# Sequence changes in an antibody Fv modelled with a HypC family chaperone

The target was an archaeal hydrogenase formation chaperone of the HypC/HybG/HupF family: MCFAVPGKVIAINDKTATLDFDGQQASADISLLDHVKKGDYVLVQAGMAVEKVPPEKAKALYHLLSP

The starting Fv, numbered sequentially along its heavy (H:) and light (L:) chains, with unprefixed residues below belonging to the target, was: VH: QVQLVQSGAEVKKPGSSVKVSCKASGGSSDLYVIGWVRQAPGQGLEWVGSVLMEYGIANYARKFQGRVTITADKSSNIAYMELTSLRFEDTAVYYCARLPEYTGDSGSPGRAFQLAVWGQGTTVTVSS VL: QSALTQPPSASGSPGQSVTISCTGTYNNIGRSRTVSWYQQHAGKVPKLMIFEVSKRPSGVPDRFSGSKSGNTASLTVSGLQAEDEADYYCSSYDYSDIEIVFGGGTKLTVL

Co-folded model of the target and the binder:
């Protein structure tokens, strides 16, 4: 994938987060990030959450990266 | 106006590495992607990979996975593409390119899948 | 081998219309919203002519148009002019291979 769009964390179970991508859900491994919580926005690459992004940038990134 | 200026031509031996730079200027947004495309002599365009400049997150075409590293220095707005274990068939012009800027609240968004602004190209010649 | 198939060449006389096809799969053309077309004159850098299937960047004449039907995207150049002689490449996001792909290119000759 060129880039994953930011997903909103809607649930966490151990080191796995359920993410919402504008109504579509997928899971990601969050073990690379510290202190992930519900409501955070994360960028995903190859099934791994690799970056937390500020909420104010999440919309712009979604539009930039969405296929 | 957005401009992309690339580093100069390189002549390299097989088995060595090359690192091409791409300096972006004139844009109004920190949220942008630099993509890399190459073109061997007399041949078509080929995707190499890209980097999301703000976060340094890179993606690579499957063909180049394991030999290419794409990085960003966001403070200087310079992207780098490094290709290792060079072969004769890596002889090509390497272009960097950038998407249209995100238009914000009222317009269509920019997309990571269109290359609106191109650098001048960097010729890499692999020769013994 | 290119993931997207274009005819190697196309030609037309000044004033005519020429259509260049770009055929792929469901996963790289049929479902794609990101089909783009690039023009490249000999010795020059590529230029974006069409994005998001049918949209034109500012400064691209409206005689360049894009469309898609099924798994085939098309670039139509109407009112053909001598300066349209160039190579044309289609491009799209491939949902199966998870990368950007290009067509092999079409050399357009103005007769």
């Amino acid at each position: 994938m060129c880039f994953a769009v930011p997903g909103k964390v809607i649930a966490i179970n151990d080191k796995t987060a359920t993410l919402d991508f504008d109504g579509q859900q997928a899971s990601a491994d969050i073990s690379l990030l510290d202190h992930v919580k519900k409501g955070d926005y994360v960028l995903v690459q190859a099934g791994m959450a690799v970056e937390k992004v500020p909420p104010e940038k999440a919309k712009a990134l979604y539009h930039l990266l969405s296929p | 106006q957005v401009q992309l200026v690339q580093s100069g031509a390189e002549v390299k031996k097989p088995g060595s590495s090359v690192k091409v730079s791409c300096k972006a200027s004139g844009g109004s947004s920190d949220l942008y992607v630099i993509g890399w495309v190459r073109q061997a002599p007399g041949q078509g365009l080929e995707w190499v990979g890209s980097v999301l400049m703000e976060y340094g997150i890179a993606n690579y075409a499957r063909k180049f996975q394991g030999r290419v590293t794409i990085t960003a220095d966001k403070s200087s707005n310079i992207a780098y593409m490094e290709l290792t274990s060079l072969r004769f068939e890596d002889t090509a012009v390497y272009y960097c390119a950038r998407l249209p800027e995100y238009t914000g609240d009222s317009g269509s968004p920019g997309r990571a899948f269109q290359l609106a602004v191109w650098g001048q190209g960097t010729t890499v010649t692999v020769s013994s | 081998q290119s993931a997207l198939t274009q005819p190697p060449s196309a030609s037309g006389s000044p004033g005519q219309s020429v259509t260049i096809s770009c055929t792929g799969t469901y996963n790289n053309i049929g479902r794609s919203r990101t089909v783009s077309w690039y023009q490249q004159h000999a010795g020059k850098v590529p230029k974006l002519m069409i994005f998001e299937v049918s949209k034109r960047p500012s400064g691209v004449p409206d005689r360049f148009s894009g469309s898609k039907s099924g798994n085939t995207a098309s670039l139509t150049v109407s009112g053909l002019q001598a300066e349209d002689e160039a190579d044309y490449y289609c491009s799209s996001y491939d949902y199966s291979d998870i990368e950007i792909v290009f067509g092999g290119g079409t050399k357009l000759t103005v007769l």

All structures, and the effect of every change, came from computer prediction rather than measurement.

Step 1. H:R111G removed a CDR-H3 arginine that hydrogen-bonded to the backbone of target Ser66. The variant scored level with the starting design, which remained the parent sequence. Glycine made no lasting contact with the target, so the arginine's bond appeared dispensable, as polar contacts can be when water is able to replace them.

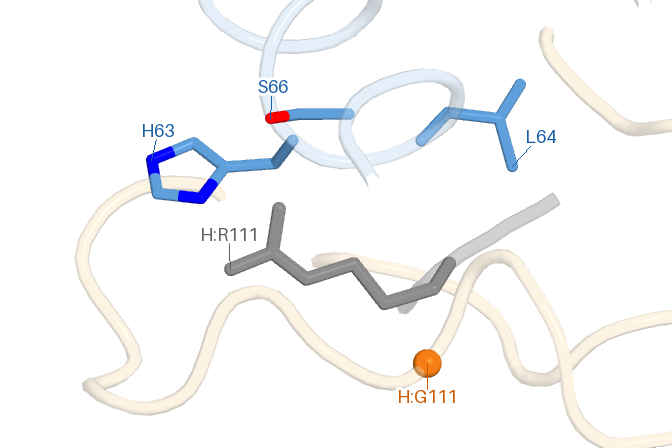
H:R111G beside target His63, Leu64 and Ser66, with the old side chain gray, the new one orange and target residues blue. Here and below, any dashes link polar atoms that lie close in one sampled model; the text counts only contacts that most of the models share.

Step 2. H:I57K put lysine in place of a CDR-H2 isoleucine that lay against Leu43 and Val50 on the target's strands. Computed binding went down, and the change was dropped. Lysine touched Ala4 instead, while H:Phe113 gained Leu65 and L:Thr34 lost Pro67. A charged, flexible side chain was probably a poor cover for this hydrophobic patch.

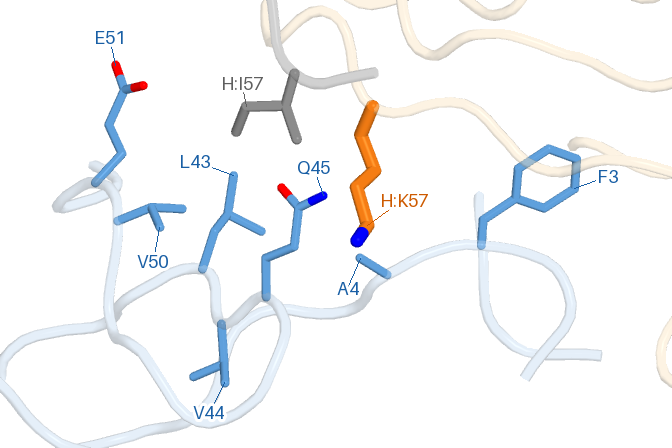
H:I57K among target Phe3, Ala4, Leu43 and Val50.

Step 3. H:I57L + H:R111Y altered both the isoleucine on Leu43 and Val50 and the arginine bonded to Ser66. The pair scored far below the parent sequence and was discarded. No reliable arrangement of the complex emerged, so there were no contacts to interpret, and this step alone could not separate the two changes.

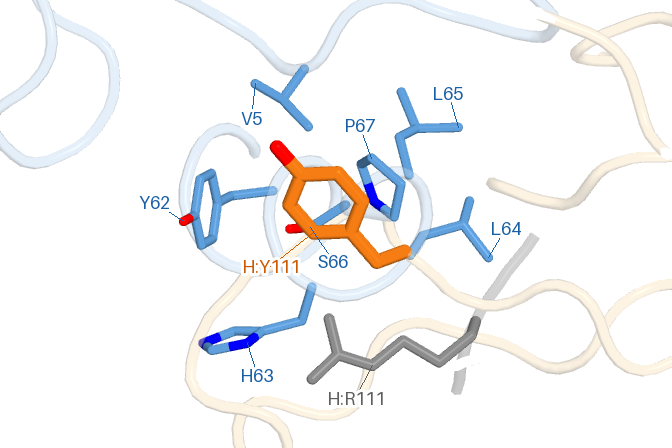
H:R111Y laid onto the parent's pose, near target Tyr62 to Pro67.

Step 4. H:G110L + H:A112L enlarged two small CDR-H3 residues. The glycine had grazed His63 and Leu64, and the alanine had shared a backbone hydrogen bond with Leu64. The modelled interaction got weaker, and neither change was kept. H:Leu112 preserved the backbone bond, but H:Leu110 found no steady partner and L:Thr34 left Pro67. The added bulk brought no new packing and may have strained the loop.

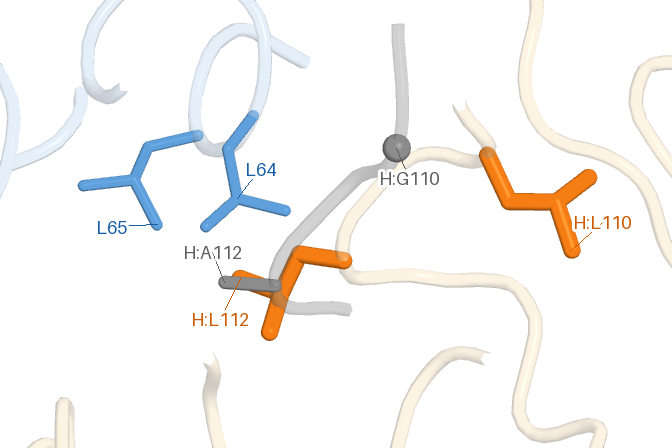
H:G110L + H:A112L next to target Leu64 and Leu65.

Step 5. H:Y55W + H:Y102F exchanged two tyrosines. The first, in CDR-H2, had rested on Leu43, Glu51, Val53 and Leu61; the second, in CDR-H3, on Ala60 and His63. This variant was predicted to bind far more weakly and was set aside. Its position on the target was uncertain. Either the larger indole at H:55 or the missing hydroxyl at H:102 could have mattered, but neither was tested alone.

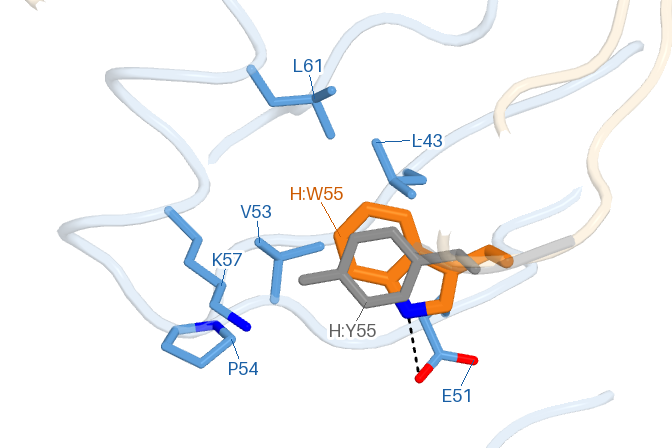
H:Y55W with target Leu43, Glu51, Val53 and Leu61.

Step 6. H:I57L, now by itself, replaced the isoleucine on Leu43 and Val50 with its isomer. Computed binding went up, and the variant became the parent sequence. Leucine covered the same residues. It retained the hydrophobic character that lysine had lacked, and moving the branch one carbon outward presumably improved the fit. The result also pointed to H:R111Y, alone or in combination, as the difficulty in step 3.

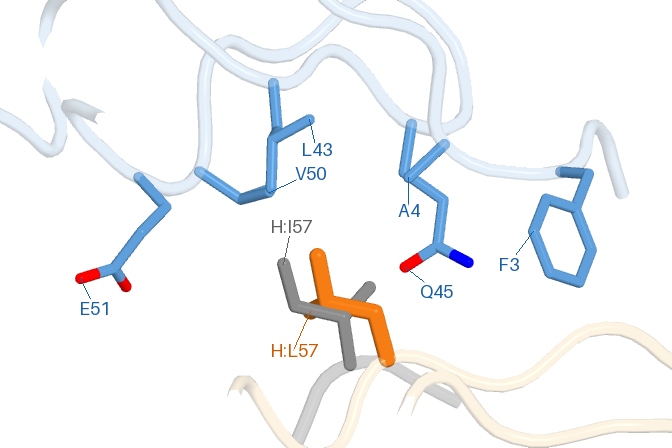
H:I57L beside target Leu43, Val50 and Glu51.

Step 7. H:V33M lengthened a CDR-H1 valine that sat against Leu64 in the target's helix. The variant scored below the parent sequence and was not retained. Methionine reached Phe3 and Leu65 instead of Leu64. Elsewhere, H:Asp30 formed a salt bridge with Lys57 and H:Tyr102 met His63. These additions did not compensate, suggesting that the short, branched valine suited the space beside Leu64 better.

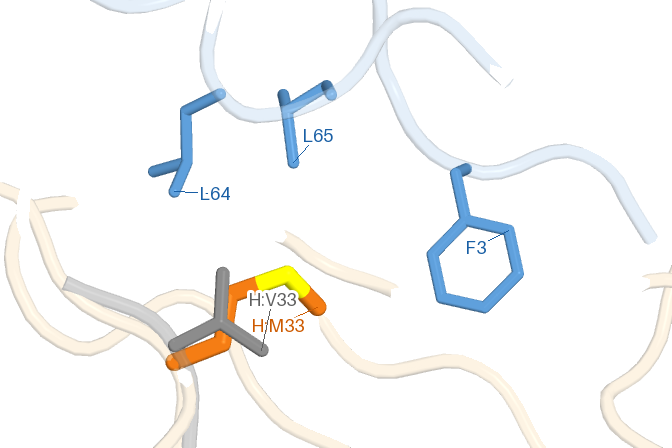
H:V33M near target Phe3, Leu64 and Leu65.

Step 8. H:E54P + H:G110E replaced a CDR-H2 glutamate that formed a salt bridge with Lys57, and the glycine that brushed His63. The modelled interaction got much weaker, so the parent sequence stood. Neither new residue held a contact, the Fv shifted on the target, and H:Ala58 lost its backbone hydrogen bond to Gln45. The missing charge pair, proline's rigidity and the loss of a flexible glycine were all plausible contributors.

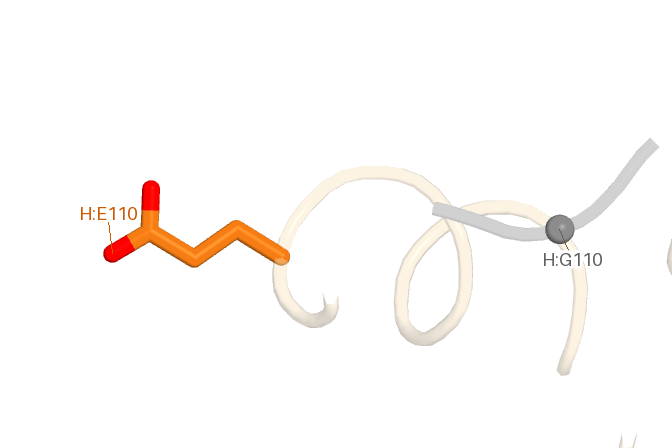
H:G110E, with the old binder laid onto the new pose and no target residue close enough to be drawn.

Step 9. H:Y55L substituted leucine for the tyrosine lying across Leu43, Glu51 and Val53. Computed binding fell steeply, and the tyrosine was kept. Leucine still touched Leu43 and Glu51 but no longer Val53. Other contacts went too: H:Leu57 with Leu43, H:Ala58 with Gln45, and L:Thr34 with Pro67. Hydrophobicity alone was apparently insufficient here, and the tyrosine's flat ring probably helped to seat the whole CDR-H2 loop.

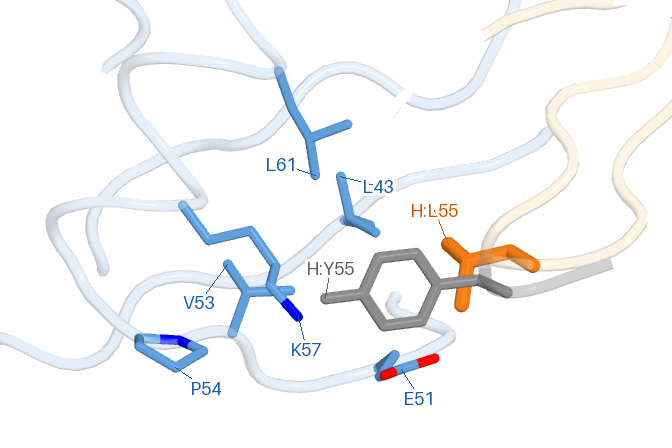
H:Y55L with target Leu43, Glu51, Val53 and Leu61.

Step 10. L:Y95S shortened a CDR-L3 tyrosine that both leaned on the terminal Pro67 and hydrogen-bonded to its backbone. Predicted binding was essentially unchanged, and the change was not adopted. Serine made no persistent contact. The tyrosine therefore seemed to contribute little, perhaps because a chain end is a mobile partner.

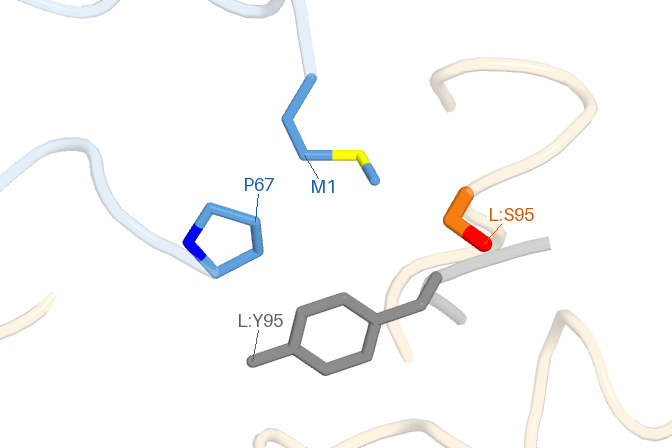
L:Y95S near target Met1 and Pro67.

Step 11. H:P100G + H:R111Y changed a CDR-H3 proline with no regular target contact, together with the arginine, which in this parent sequence bonded to the backbones of His63 and Ser66. The variant was predicted to bind much more weakly and was rejected. It could not be placed on the target with confidence. This repeated the pattern of step 3 and cast further suspicion on a ring at H:111, although replacing proline with glycine could also have loosened the loop.

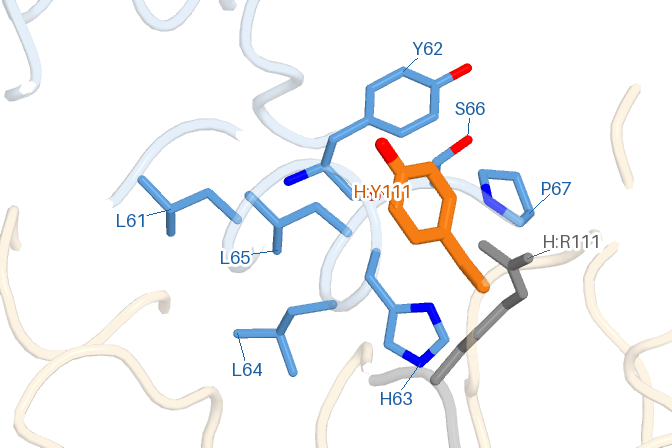
H:R111Y laid onto the parent's pose, alongside target Leu61 to Pro67.

Step 12. H:Y32V + H:L52F shrank a CDR-H1 tyrosine that only skimmed Leu64 and enlarged a CDR-H2 leucine in contact with Leu61. The pair scored far below the parent sequence and went no further. H:Val32 had no stable contact, while H:Phe52 touched Leu61 and Leu65. H:Asp30 gained Lys57 and H:Tyr102 gained Ala60, but H:Val33 lost Leu64. As in step 7, disturbed packing around Leu64 may have outweighed the new contacts, though neither change could be singled out.

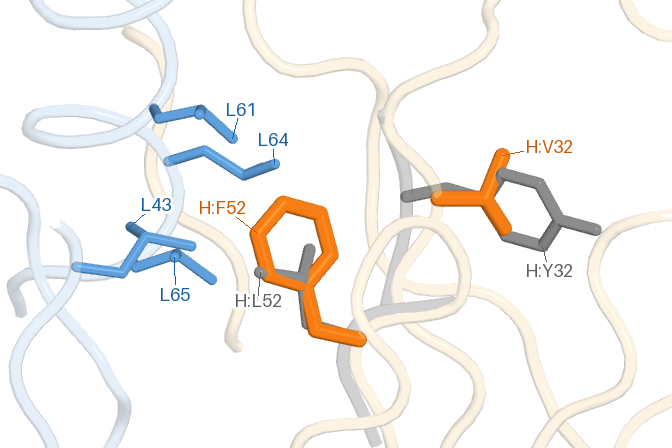
H:Y32V + H:L52F near target Leu61, Leu64 and Leu65.

Step 13. H:L31S + L:Y95D made polar replacements for a CDR-H1 leucine lying against Lys57 and Leu61 and for the tyrosine on Pro67. Computed binding dropped sharply, and both changes were abandoned. No dependable model of the complex was obtained. Since serine had been tolerated at L:95, losing that ring was an unlikely sole cause. Uncovering Leu61, or bringing aspartate near the target's terminal carboxylate, were likelier explanations.

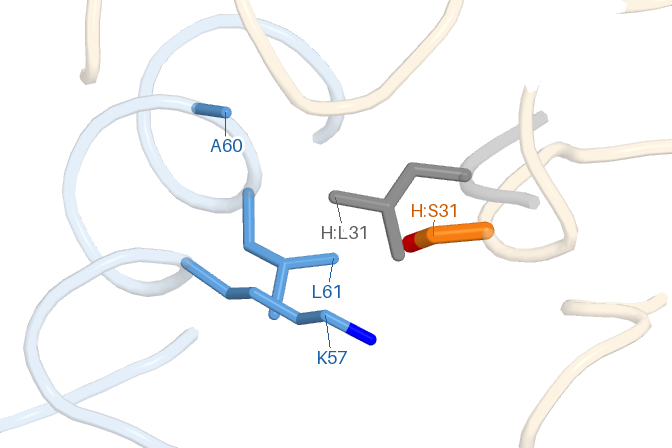
H:L31S laid onto the parent's pose, with target Lys57, Ala60 and Leu61.

Step 14. H:L99N + H:D105E altered two CDR-H3 residues: a leucine that by now touched Leu64 only lightly, and an aspartate without a steady contact. The variant was predicted to bind more tightly and became the new parent sequence. H:Asn99 settled against Leu64, whereas H:Glu105 still had no partner. The H:Asp30 salt bridge to Lys57 appeared, and L:Thr34 left Pro67. A small adjustment of the loop may have helped, but the contacts did not clearly explain the gain or assign it to either change.

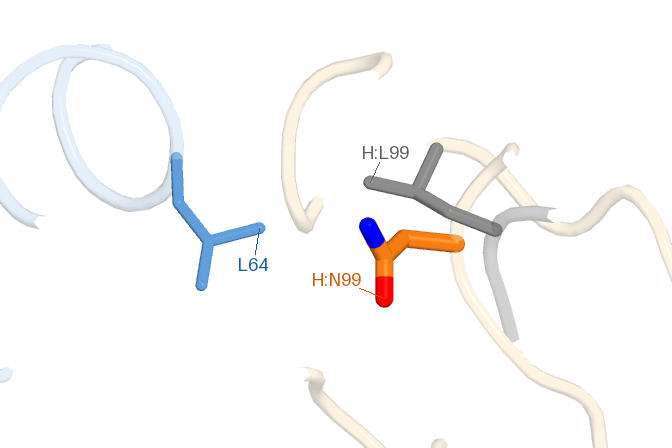
H:L99N beside target Leu64.

Step 15. H:S50Y + H:V51G changed neighbouring CDR-H2 residues, a serine that grazed Phe3 and a valine that made no sustained target contact. The modelled interaction became far weaker, and the pair was discarded. H:Tyr50 reached Leu65, H:Gly51 touched nothing consistently, and L:Thr34 regained Pro67. However, H:Asp30 and H:Leu31 both lost Lys57, and H:Val33 lost Leu64. The large ring may have pushed the helix away from CDR-H1, or the glycine may have weakened the support for CDR-H2.

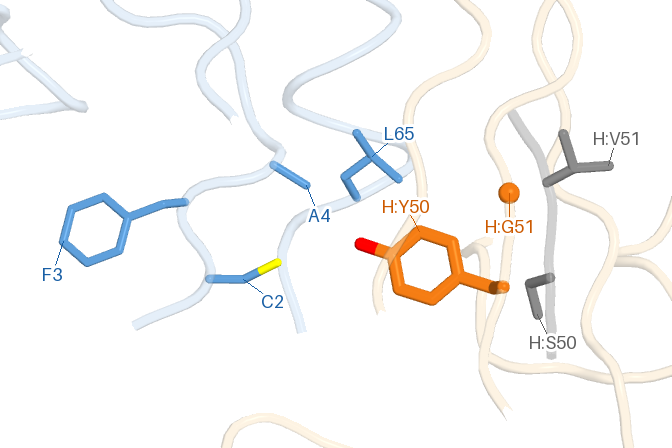
H:S50Y + H:V51G near target Cys2, Phe3, Ala4 and Leu65.

Step 16. H:R111K kept the positive charge of the arginine bonded to the backbones of His63 and Ser66. The variant scored about the same as the parent sequence, which was retained. Lysine reproduced those bonds and added another to Ser66. As with the glycine in step 1, the amount of hydrogen bonding from this position seemed to matter little.

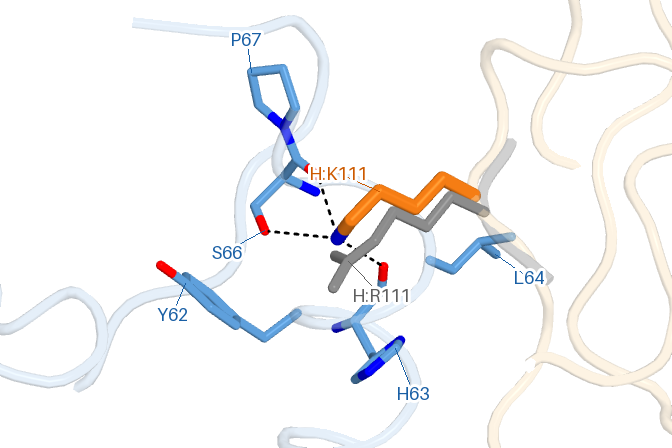
H:R111K with target His63, Leu64, Ser66 and Pro67.

Step 17. H:N99G + H:R111G removed the asparagine side chain on Leu64 and the arginine side chain at His63 and Ser66. Computed binding held steady, and the parent sequence stayed in place. H:Gly99 lost its contact, but H:Gly111 formed a backbone bond with Leu64, as did H:Gly110 with His63 and Ser66. L:Thr34 returned to Pro67, and H:Leu52 lost Leu65. Main-chain bonding appeared able to stand in for these side chains, which argued against a strict need for asparagine at H:99.

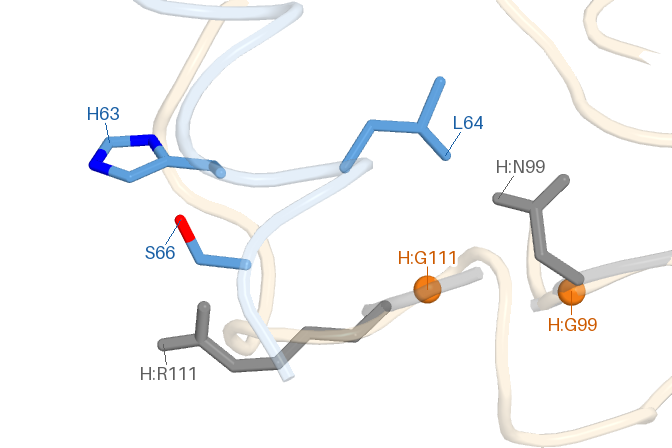
H:N99G + H:R111G near target His63, Leu64 and Ser66.

Step 18. H:F113L + L:I98E replaced a CDR-H3 phenylalanine spanning Leu65, Ser66 and Pro67, and a CDR-L3 isoleucine resting on Cys2. The modelled interaction got stronger, and both changes were carried forward. H:Leu113 kept only Pro67, and L:Glu98 just brushed Met1. H:Pro109 gained His63 and L:Thr34 regained Pro67, while H:Arg111 lost its bond to His63 and L:Tyr95 its bond to Pro67. The smaller leucine may have let the target's tail settle, or the glutamate may have complemented its amino terminus; the two effects were not separated.

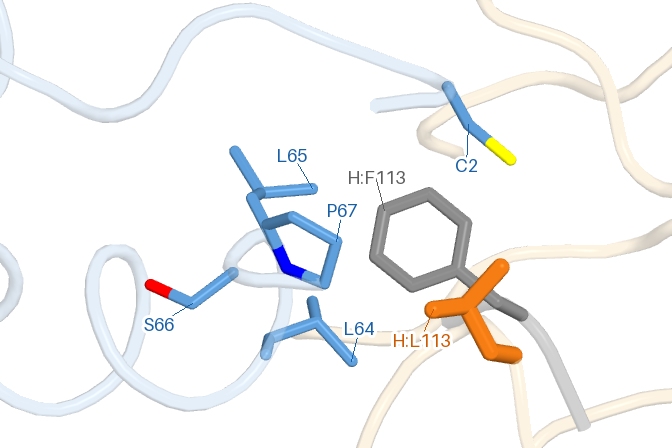
H:F113L beside target Cys2 and Leu64 to Pro67.

The best design carried H:I57L + H:L99N + H:D105E + H:F113L + L:I98E. It was predicted to bind far more tightly than the starting Fv, through a confidently modelled interface, and its sequence was: VH: QVQLVQSGAEVKKPGSSVKVSCKASGGSSDLYVIGWVRQAPGQGLEWVGSVLMEYGLANYARKFQGRVTITADKSSNIAYMELTSLRFEDTAVYYCARNPEYTGESGSPGRALQLAVWGQGTTVTVSS VL: QSALTQPPSASGSPGQSVTISCTGTYNNIGRSRTVSWYQQHAGKVPKLMIFEVSKRPSGVPDRFSGSKSGNTASLTVSGLQAEDEADYYCSSYDYSDEEIVFGGGTKLTVL

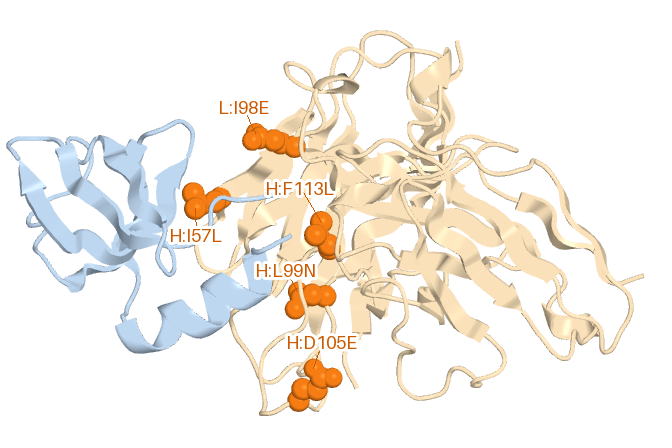
The final complex, with the target pale blue, the binder pale orange and side chains that differ from the start as orange spheres.

Overall, the predictions favored closely fitted hydrophobic contacts, supplied mainly by the heavy chain. The strand surface around Leu43, Val50 and Val53 was best served by tyrosine at H:55 and leucine at H:57, with the H:Ala58 backbone bonded to Gln45. Phe3 and the helical Leu61, Leu64 and Leu65 were covered by modest aliphatic side chains at H:31, H:33 and H:52, with a small serine at H:50. Acidic residues at H:30 and H:54 paired with Lys57. CDR-H3 held the end of the helix through the backbones of H:Pro109 and H:Ala112, while H:Leu113 and the light chain met Pro67. Glycine or lysine at H:111 and serine at L:95 were tolerated.

The predictions argued against lysine at H:57, leucine at H:55 and methionine at H:33. On the less certain evidence of paired changes, they also disfavored larger side chains at H:50, H:52, H:55, H:110 and H:112, tyrosine at H:111, and loss of H:Leu31 or H:Glu54. New contacts were a poor guide in themselves when they came at the expense of the packing on Leu43 or Leu64.